# Editing a minibinder against 7,8-dihydroneopterin aldolase

The surface this binder covered on 7,8-dihydroneopterin aldolase, from an unclassified Flavobacteriales bacterium, spanned a short helix, neighboring strands and a proline-containing loop. The 94-residue minibinder lay across it with its second, third and fourth helices.

Target sequence: MGKIIVRDITTYAYHGCLPSEKKIGGIYKTTLWIQGDFSESEIEDDLNKTIDYEEVSEIVVSEMNKSSDLIENVGRRIIEKMMVNFPNIKKLKVKVVKIKPPINADVPQVEYIIKKKR

Starting binder: GQKFLINGELLTIAEMEEKIRQLAKDLGLTNAAAVELVVARFREHANMAISYYGPGDPAKLNEIIARIFDVYTDPDYLAEEVAKMERIIAAANQ

Predicted starting complex, target first:
């Protein structure tokens, strides 16, 4: 069982509870750890028998463009859409990073991690 | 520096920062350290937009910079943010 990692898909998005967050936006980075049986693509060198990184990026960008109050919500939407669109995934981890959140402390980022297995 | 069209005027980020400082002064927000933390937050947001949109979409970048500036020059928002930074500074001095 192999693992594909798509690291730091970078989007500008408008998540957060504050009205100012919904107007200003910010940078979010999404990483996916995708585990499944990729033995056919390993043997046959067939792009159609693996996870298409462009499709992964399109899912992430699409869900990030739908504003949420909480990064937990967008993280759940991403992992659920991935599991539906790629039935061959056995295990999936998604990390959503909010860069420089508007917190009353000097916090460089906040991360949410969600996992799902079939 | 890079200039942005803001309400009919071409401004650099540094010039926008000065306008935020002047607005704070006009509002009687006299805690200079707190005001500078708010100005730093403005600069962080502007730099995030520049890093993401700057190479490829100058019209979109200008729209977003103008929106960030509009938020930071709303008098109620600026006063609230300065008050938040005053509380952080006070807590750090405990």

Every structure and every effect on binding here came from computer modelling, not from measurement. A script chose the edits. Each design was built on the current lead, initially the starting binder, and its edits were carried forward only if it beat that lead. Edited residues always belong to the binder.

## Design 1: Tyr72Arg

Tyr72, on helix 3, rested against the target's Ile24. The edit was predicted to be harmful. Arginine only grazed Ile24, and the binder's Ala49 lost the target's Tyr12. New hydrogen bonds from the binder's His45 and Arg87 did not compensate, suggesting that a charged chain covered the greasy isoleucine less well than a ring.

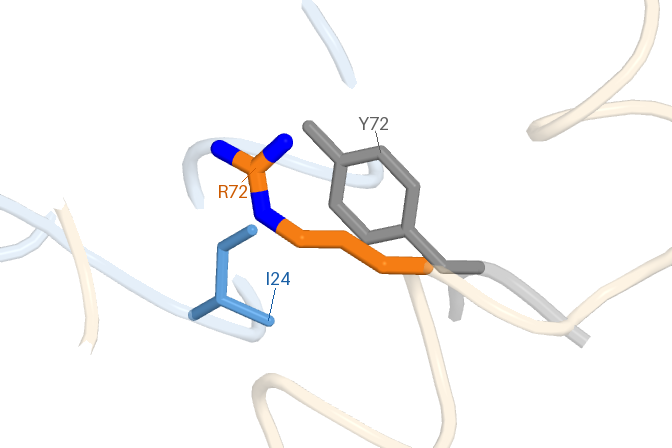
Tyr72Arg beside the target's Ile24, with the old side chain in gray, the new one in orange and target residues in blue. Each close-up shows one of several predicted models, with close polar atoms joined by dashes; a bond that most other predictions lack is treated as absent in the text.

## Design 2: Lys84Gln

Lys84, on helix 4, brushed the target's Asn104. Glutamine there was predicted to be neutral. It leaned on Asn104 and formed a hydrogen bond with it, but a bond at the interface's edge may do little more than replace one with water.

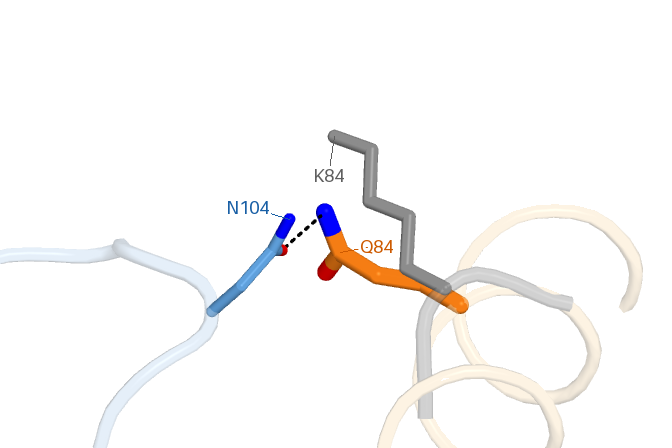
Lys84Gln near the target's Asn104.

## Design 3: Ile68Leu

Ile68, on helix 3, sat against the target's Ile24. With leucine, the binder was far less likely to bind, by the model, and could not be placed reliably. The two side chains are the same size but branch differently, so this spot probably depended on exact shape.

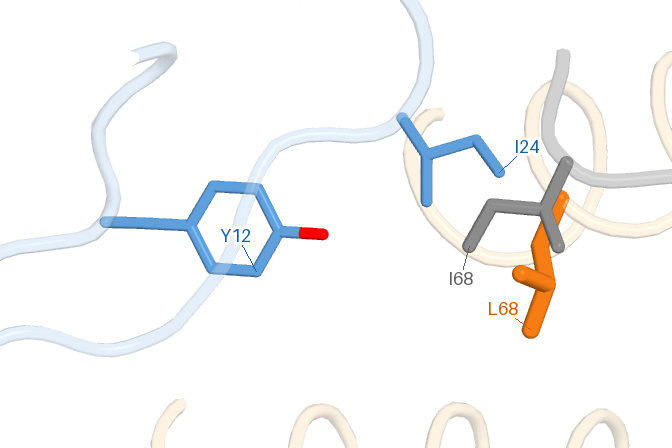
Ile68Leu with the target's Tyr12 and Ile24.

## Design 4: Arg67Trp

Arg67, on helix 3, lay along the target's Lys23. The edit was expected to reduce affinity sharply, and no trustworthy complex emerged. A broad, rigid ring may not have fitted where a flexible chain had.

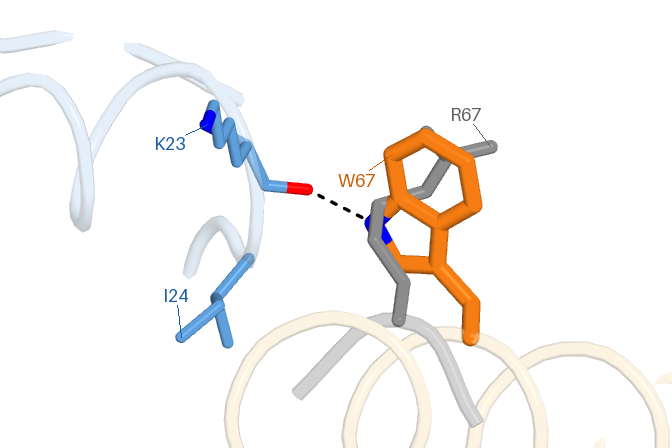
Arg67Trp with the target's Lys23 and Ile24.

## Design 5: Arg41Tyr + Tyr52Met

On helix 2, Arg41 skimmed the target's Pro101 and Ile103, while Tyr52 covered its Thr10, Thr11 and Tyr12. The pair was predicted to be strongly deleterious, leaving the binder's position uncertain. Losing a flat ring across the strand was a plausible cause, though either edit could have been responsible.

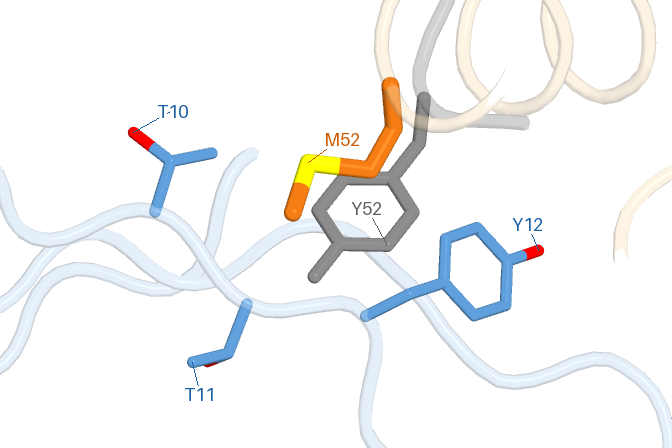
Tyr52Met over the target's Thr10, Thr11 and Tyr12.

## Design 6: Tyr52Lys + Tyr77Leu

Tyr52 lay over the target's Thr10 to Tyr12, and Tyr77, on helix 4, met its Ser20. Together the edits were predicted to be very harmful. The model found no convincing arrangement, perhaps because aromatic cover was removed at both sites at once.

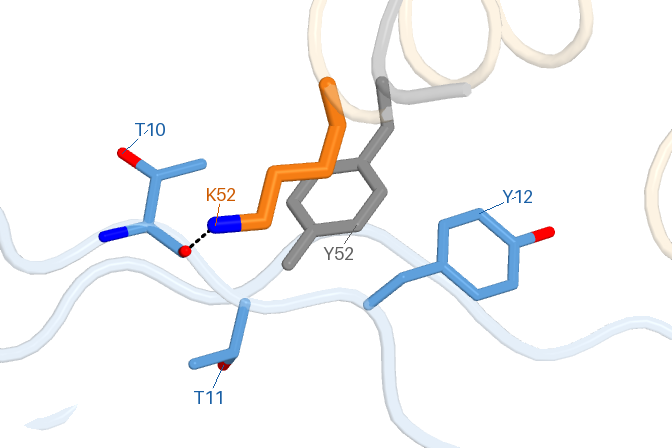
Tyr52Lys over the target's Thr10, Thr11 and Tyr12.

## Design 7: Met48Phe

Met48, on helix 2, nestled against the target's Ile27. Phenylalanine was expected to reduce affinity greatly, and the docking became unreliable. Both residues are hydrophobic, so the likelier problem was a stiff ring in a space suited to a slender chain.

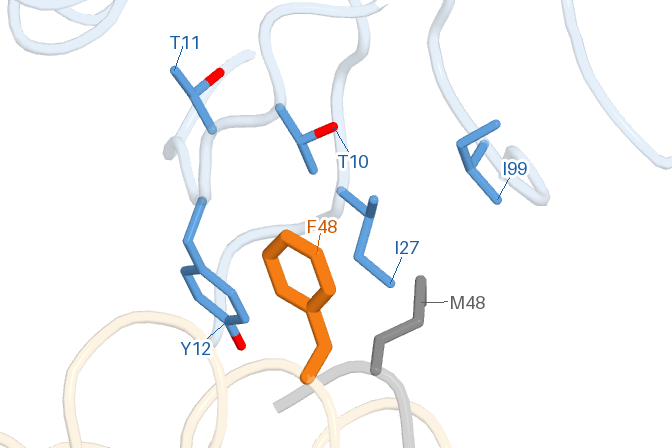
Met48Phe among the target's Tyr12, Ile27 and Ile99.

## Design 8: Ile64Tyr

Ile64, on helix 3, pressed against the target's Tyr12. This design was much less likely to bind, by the model, which gave it no dependable placement. Tyrosine probably needed more room than the site offered.

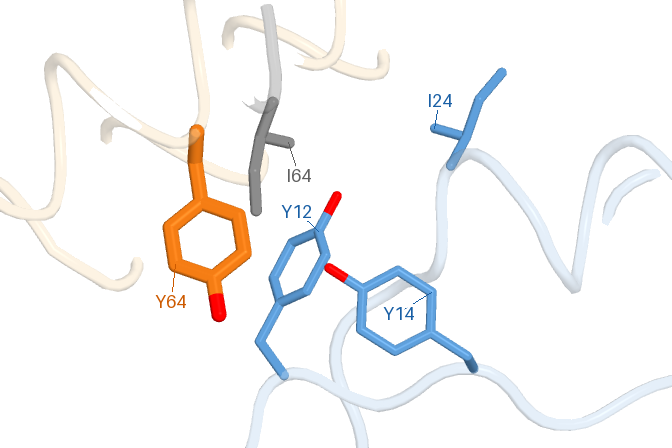
Ile64Tyr near the target's Tyr12, Tyr14 and Ile24.

## Design 9: Arg41Glu + Ala49Leu

Arg41 lightly touched the target's Pro101 and Ile103, and Ala49, also on helix 2, met its Tyr12. The combination was predicted to be deleterious. Glutamate made no lasting contact, while leucine stayed against Tyr12. The binder's Tyr77 gained the target's Ile24 and its Arg67 lost Lys23, hinting at a shift that either edit could have caused.

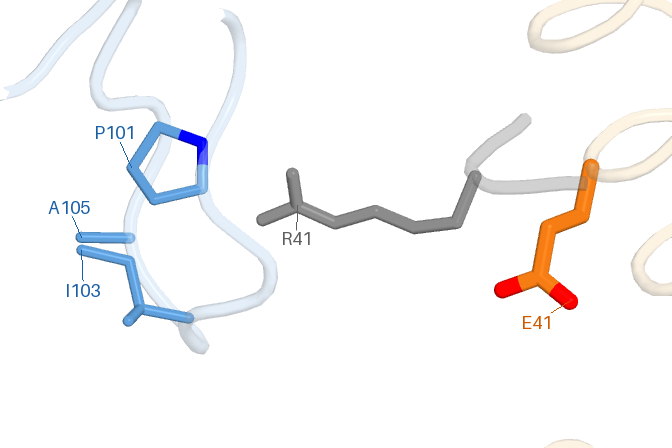
Arg41Glu near the target's Pro101, Ile103 and Ala105.

## Design 10: Tyr52Lys + Ile64Phe

Tyr52 and Ile64 both touched the target's Tyr12, with Tyr52 also reaching Thr10 and Thr11. Changing both was predicted to be severely harmful, and the complex was left in doubt. This echoed designs 6 and 8: lost cover, added bulk or both may have spoiled the fit around Tyr12.

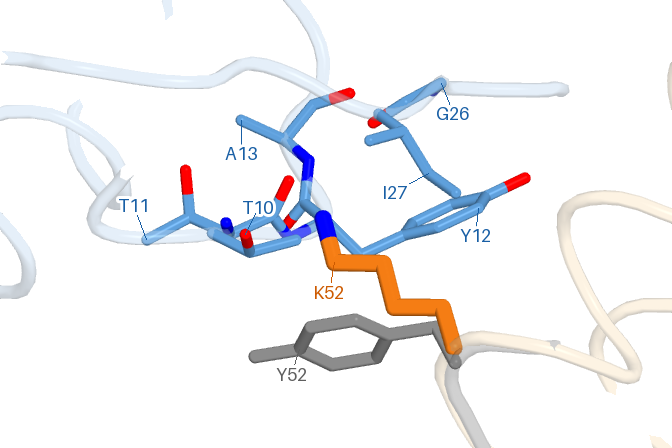
Tyr52Lys, laid onto the earlier design's pose, near the target's Thr10, Thr11, Tyr12 and Ile27.

## Design 11: Arg41Leu + Ile64Met

Arg41 sat at the fringe of the target's Pro101 and Ile103, and Ile64 abutted its Tyr12. These edits were expected to reduce affinity. With no reliable structure, the contacts could not explain the drop or assign it to either edit.

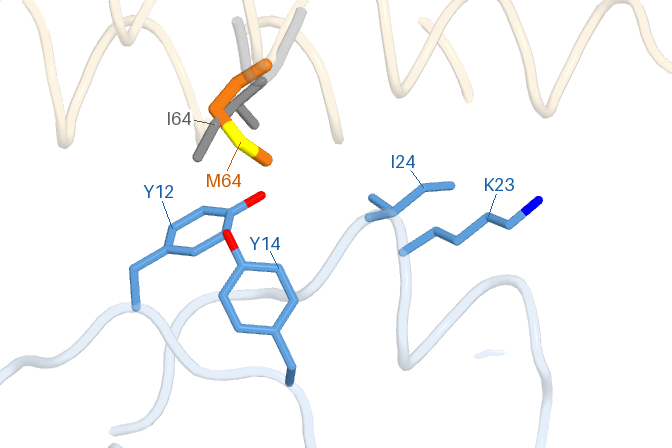
Ile64Met near the target's Tyr12, Tyr14 and Ile24.

## Design 12: Tyr53Val + Arg67Glu

Tyr53, on helix 2, touched the target's Tyr12, and Arg67 ran beside its Lys23. The result was far less likely to bind, by the model, and had no settled position. Glutamate might in principle pair with lysine, but any such benefit was apparently outweighed, possibly by the loss of ring-to-ring contact at Tyr12.

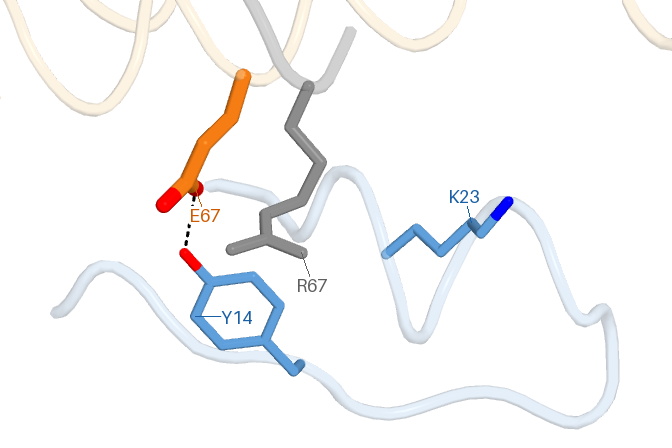
Arg67Glu near the target's Tyr14 and Lys23.

## Design 13: Met85Lys + Ile88Val

On helix 4, Met85 had no consistent target contact, and Ile88 leaned on the target's Asn104. The pair was predicted to be beneficial and became the current lead. Lys85 formed a hydrogen bond with Asn104, as did the backbone of the binder's Lys84, while Val88 kept its predecessor's contact. A polar partner and a smaller neighbor may have let the helix settle against the loop, though neither edit was tested alone.

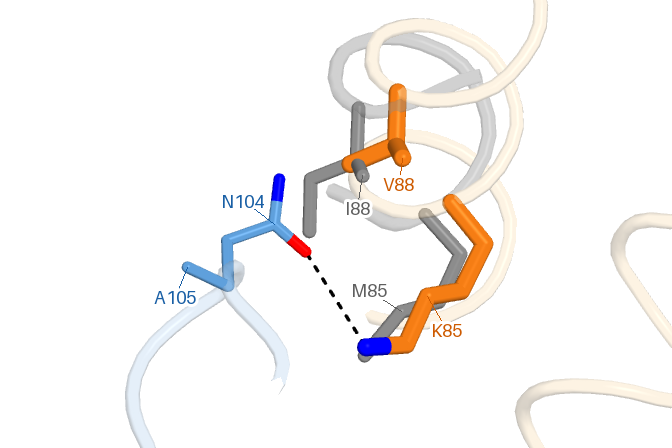
Ile88Val + Met85Lys beside the target's Asn104 and Ala105.

## Design 14: Glu44Asp

In the current lead, Glu44 on helix 2 lay against the target's Lys100 and formed a salt bridge with it. Shortening it was predicted to be harmless, with no gain to carry forward. Aspartate kept both interactions, presumably because the flexible lysine could reach either acid, and the binder's Lys85 added a hydrogen bond to the target's Asn104 backbone.

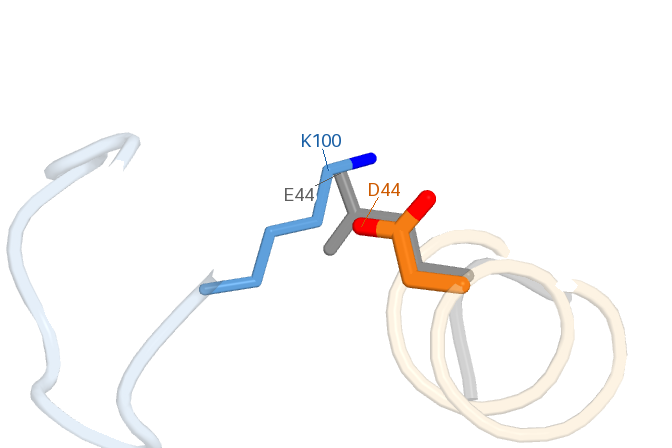
Glu44Asp facing the target's Lys100.

## Design 15: Met48Gln

Met48 now touched the target's Ile27, Ile99 and Lys100. Glutamine was predicted to be neutral and was not kept. It retained only Ile27 but added a hydrogen bond to that residue's backbone, while the binder's Arg41 switched its backbone partner from the target's Lys100 to Ile103. Alongside design 7, this suggested that a slim, flexible shape mattered more than greasiness.

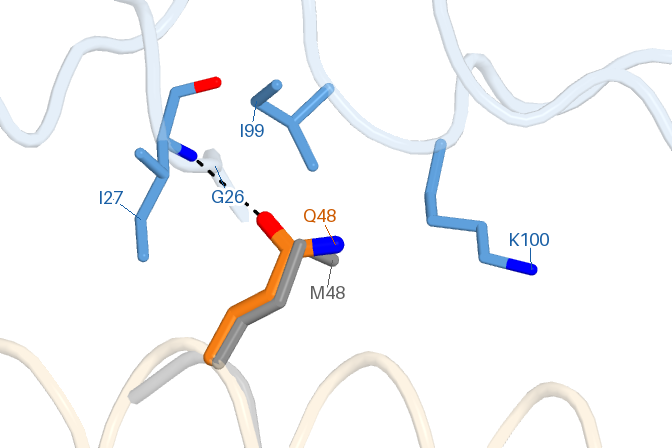
Met48Gln among the target's Ile27, Ile99 and Lys100.

## Design 16: Arg67Thr + Lys85Tyr

Arg67 formed a hydrogen bond with the backbone of the target's Lys23, and Lys85 formed one with its Asn104. The design was about as likely to bind, by the model, so the current lead stood. Threonine rested on Lys23, tyrosine only brushed Asn104, and the binder's Lys84 lost its backbone bond to Asn104. Either those bonds mattered little or the edits offset each other.

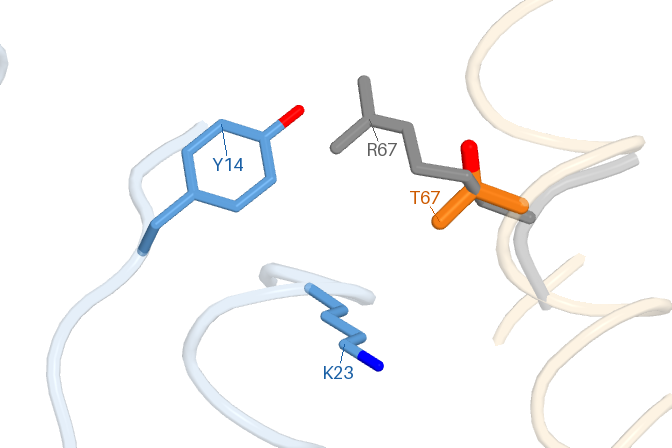
Arg67Thr near the target's Tyr14 and Lys23.

## Design 17: Ile64Leu + Arg67Thr

Ile64 met the target's Tyr12, and Arg67, a helical turn away, bonded to the backbone of its Lys23. These edits were expected to enhance affinity, and both entered the current lead. Leu64 stayed against Tyr12 and Thr67 lay against Lys23. Leucine may have fitted better without aromatic bulk, and threonine removed a positive charge beside a lysine, but their contributions could not be separated.

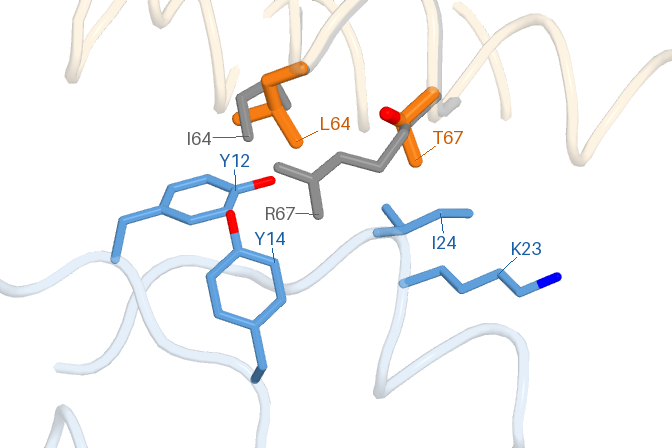
Ile64Leu + Arg67Thr with the target's Tyr12, Tyr14, Lys23 and Ile24.

## Design 18: His45Ala + Tyr52Ala

His45, on helix 2, touched the target's Ile24, and Tyr52 spanned its Thr10 to Tyr12. Trimming both was predicted to be harmful. Ala45 hardly reached Ile24, Ala52 kept only Tyr12, and the binder's Tyr72 also lost Ile24. Its Arg41 gained hydrogen bonds to the target's backbone from Ile103 to Ala105, which apparently could not replace the lost packing.

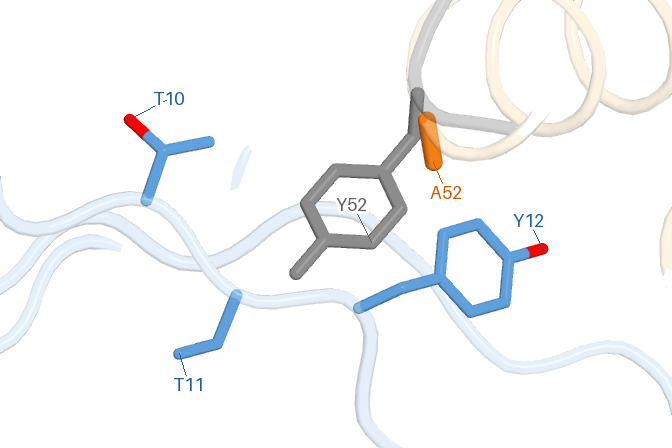
Tyr52Ala over the target's Thr10, Thr11 and Tyr12.

## Design 19: His45Asp

His45 rested on the target's Ile24. Aspartate was predicted to be helpful, and this design became the current lead. Asp45 kept the Ile24 contact, and the binder's Arg41 settled against the target's Pro102. The contacts did not clearly explain the gain, although a negative charge might have steadied Arg41, a turn away, or suited the target's nearby lysines.

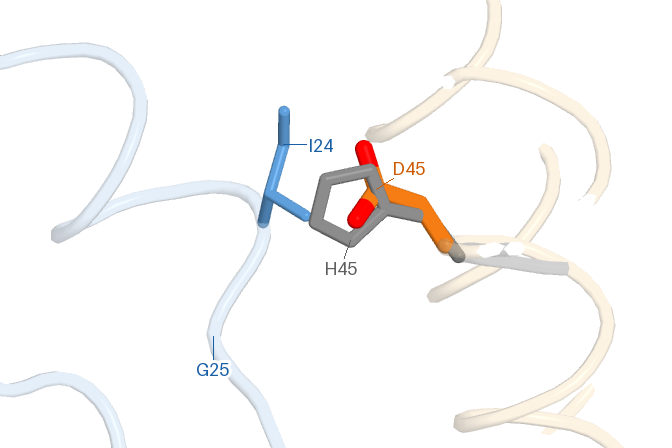
His45Asp near the target's Ile24 and Gly25.

## What this target wants from a binder

Design 19 was the best overall, carrying His45Asp + Ile64Leu + Arg67Thr + Met85Lys + Ile88Val. By the model, it was far more likely to bind than the starting binder, and its interface was predicted with confidence.

Final binder: GQKFLINGELLTIAEMEEKIRQLAKDLGLTNAAAVELVVARFREDANMAISYYGPGDPAKLNELIATIFDVYTDPDYLAEEVAKKERVIAAANQ

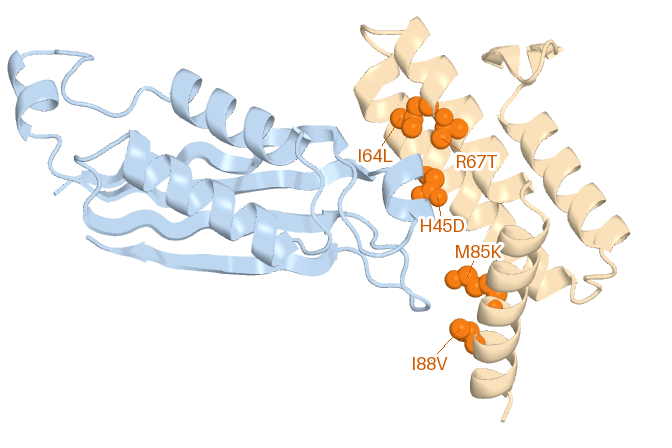
The final complex, with the target in pale blue, the binder in pale orange and side chains that differ from the start as orange spheres.

The predictions favored close-fitting cover for the target's Tyr12 and Ile24. Around Tyr12, that meant binder tyrosines at 52 and 53, though these were only changed alongside other edits, and a branched aliphatic residue at 64. Around Ile24, it meant Ile68, Tyr72 and Asp45, with the untested Val71 beside them. Position 48 suited a slender chain, methionine or glutamine, against the target's Ile27, and the best design had a compact threonine at 67 against its Lys23.

Along the target's loop, the favored binder was more polar. It offered an acid of either length at 44 for Lys100, Arg41 for the backbone of Lys100 and Pro101, and Lys85 with a small Val88 for Asn104.

The predictions argued against aromatic rings at binder positions 48, 64 and 67, leucine at 68, arginine at 72, and giving up cover on the target's strand or helix in exchange for hydrogen bonds elsewhere.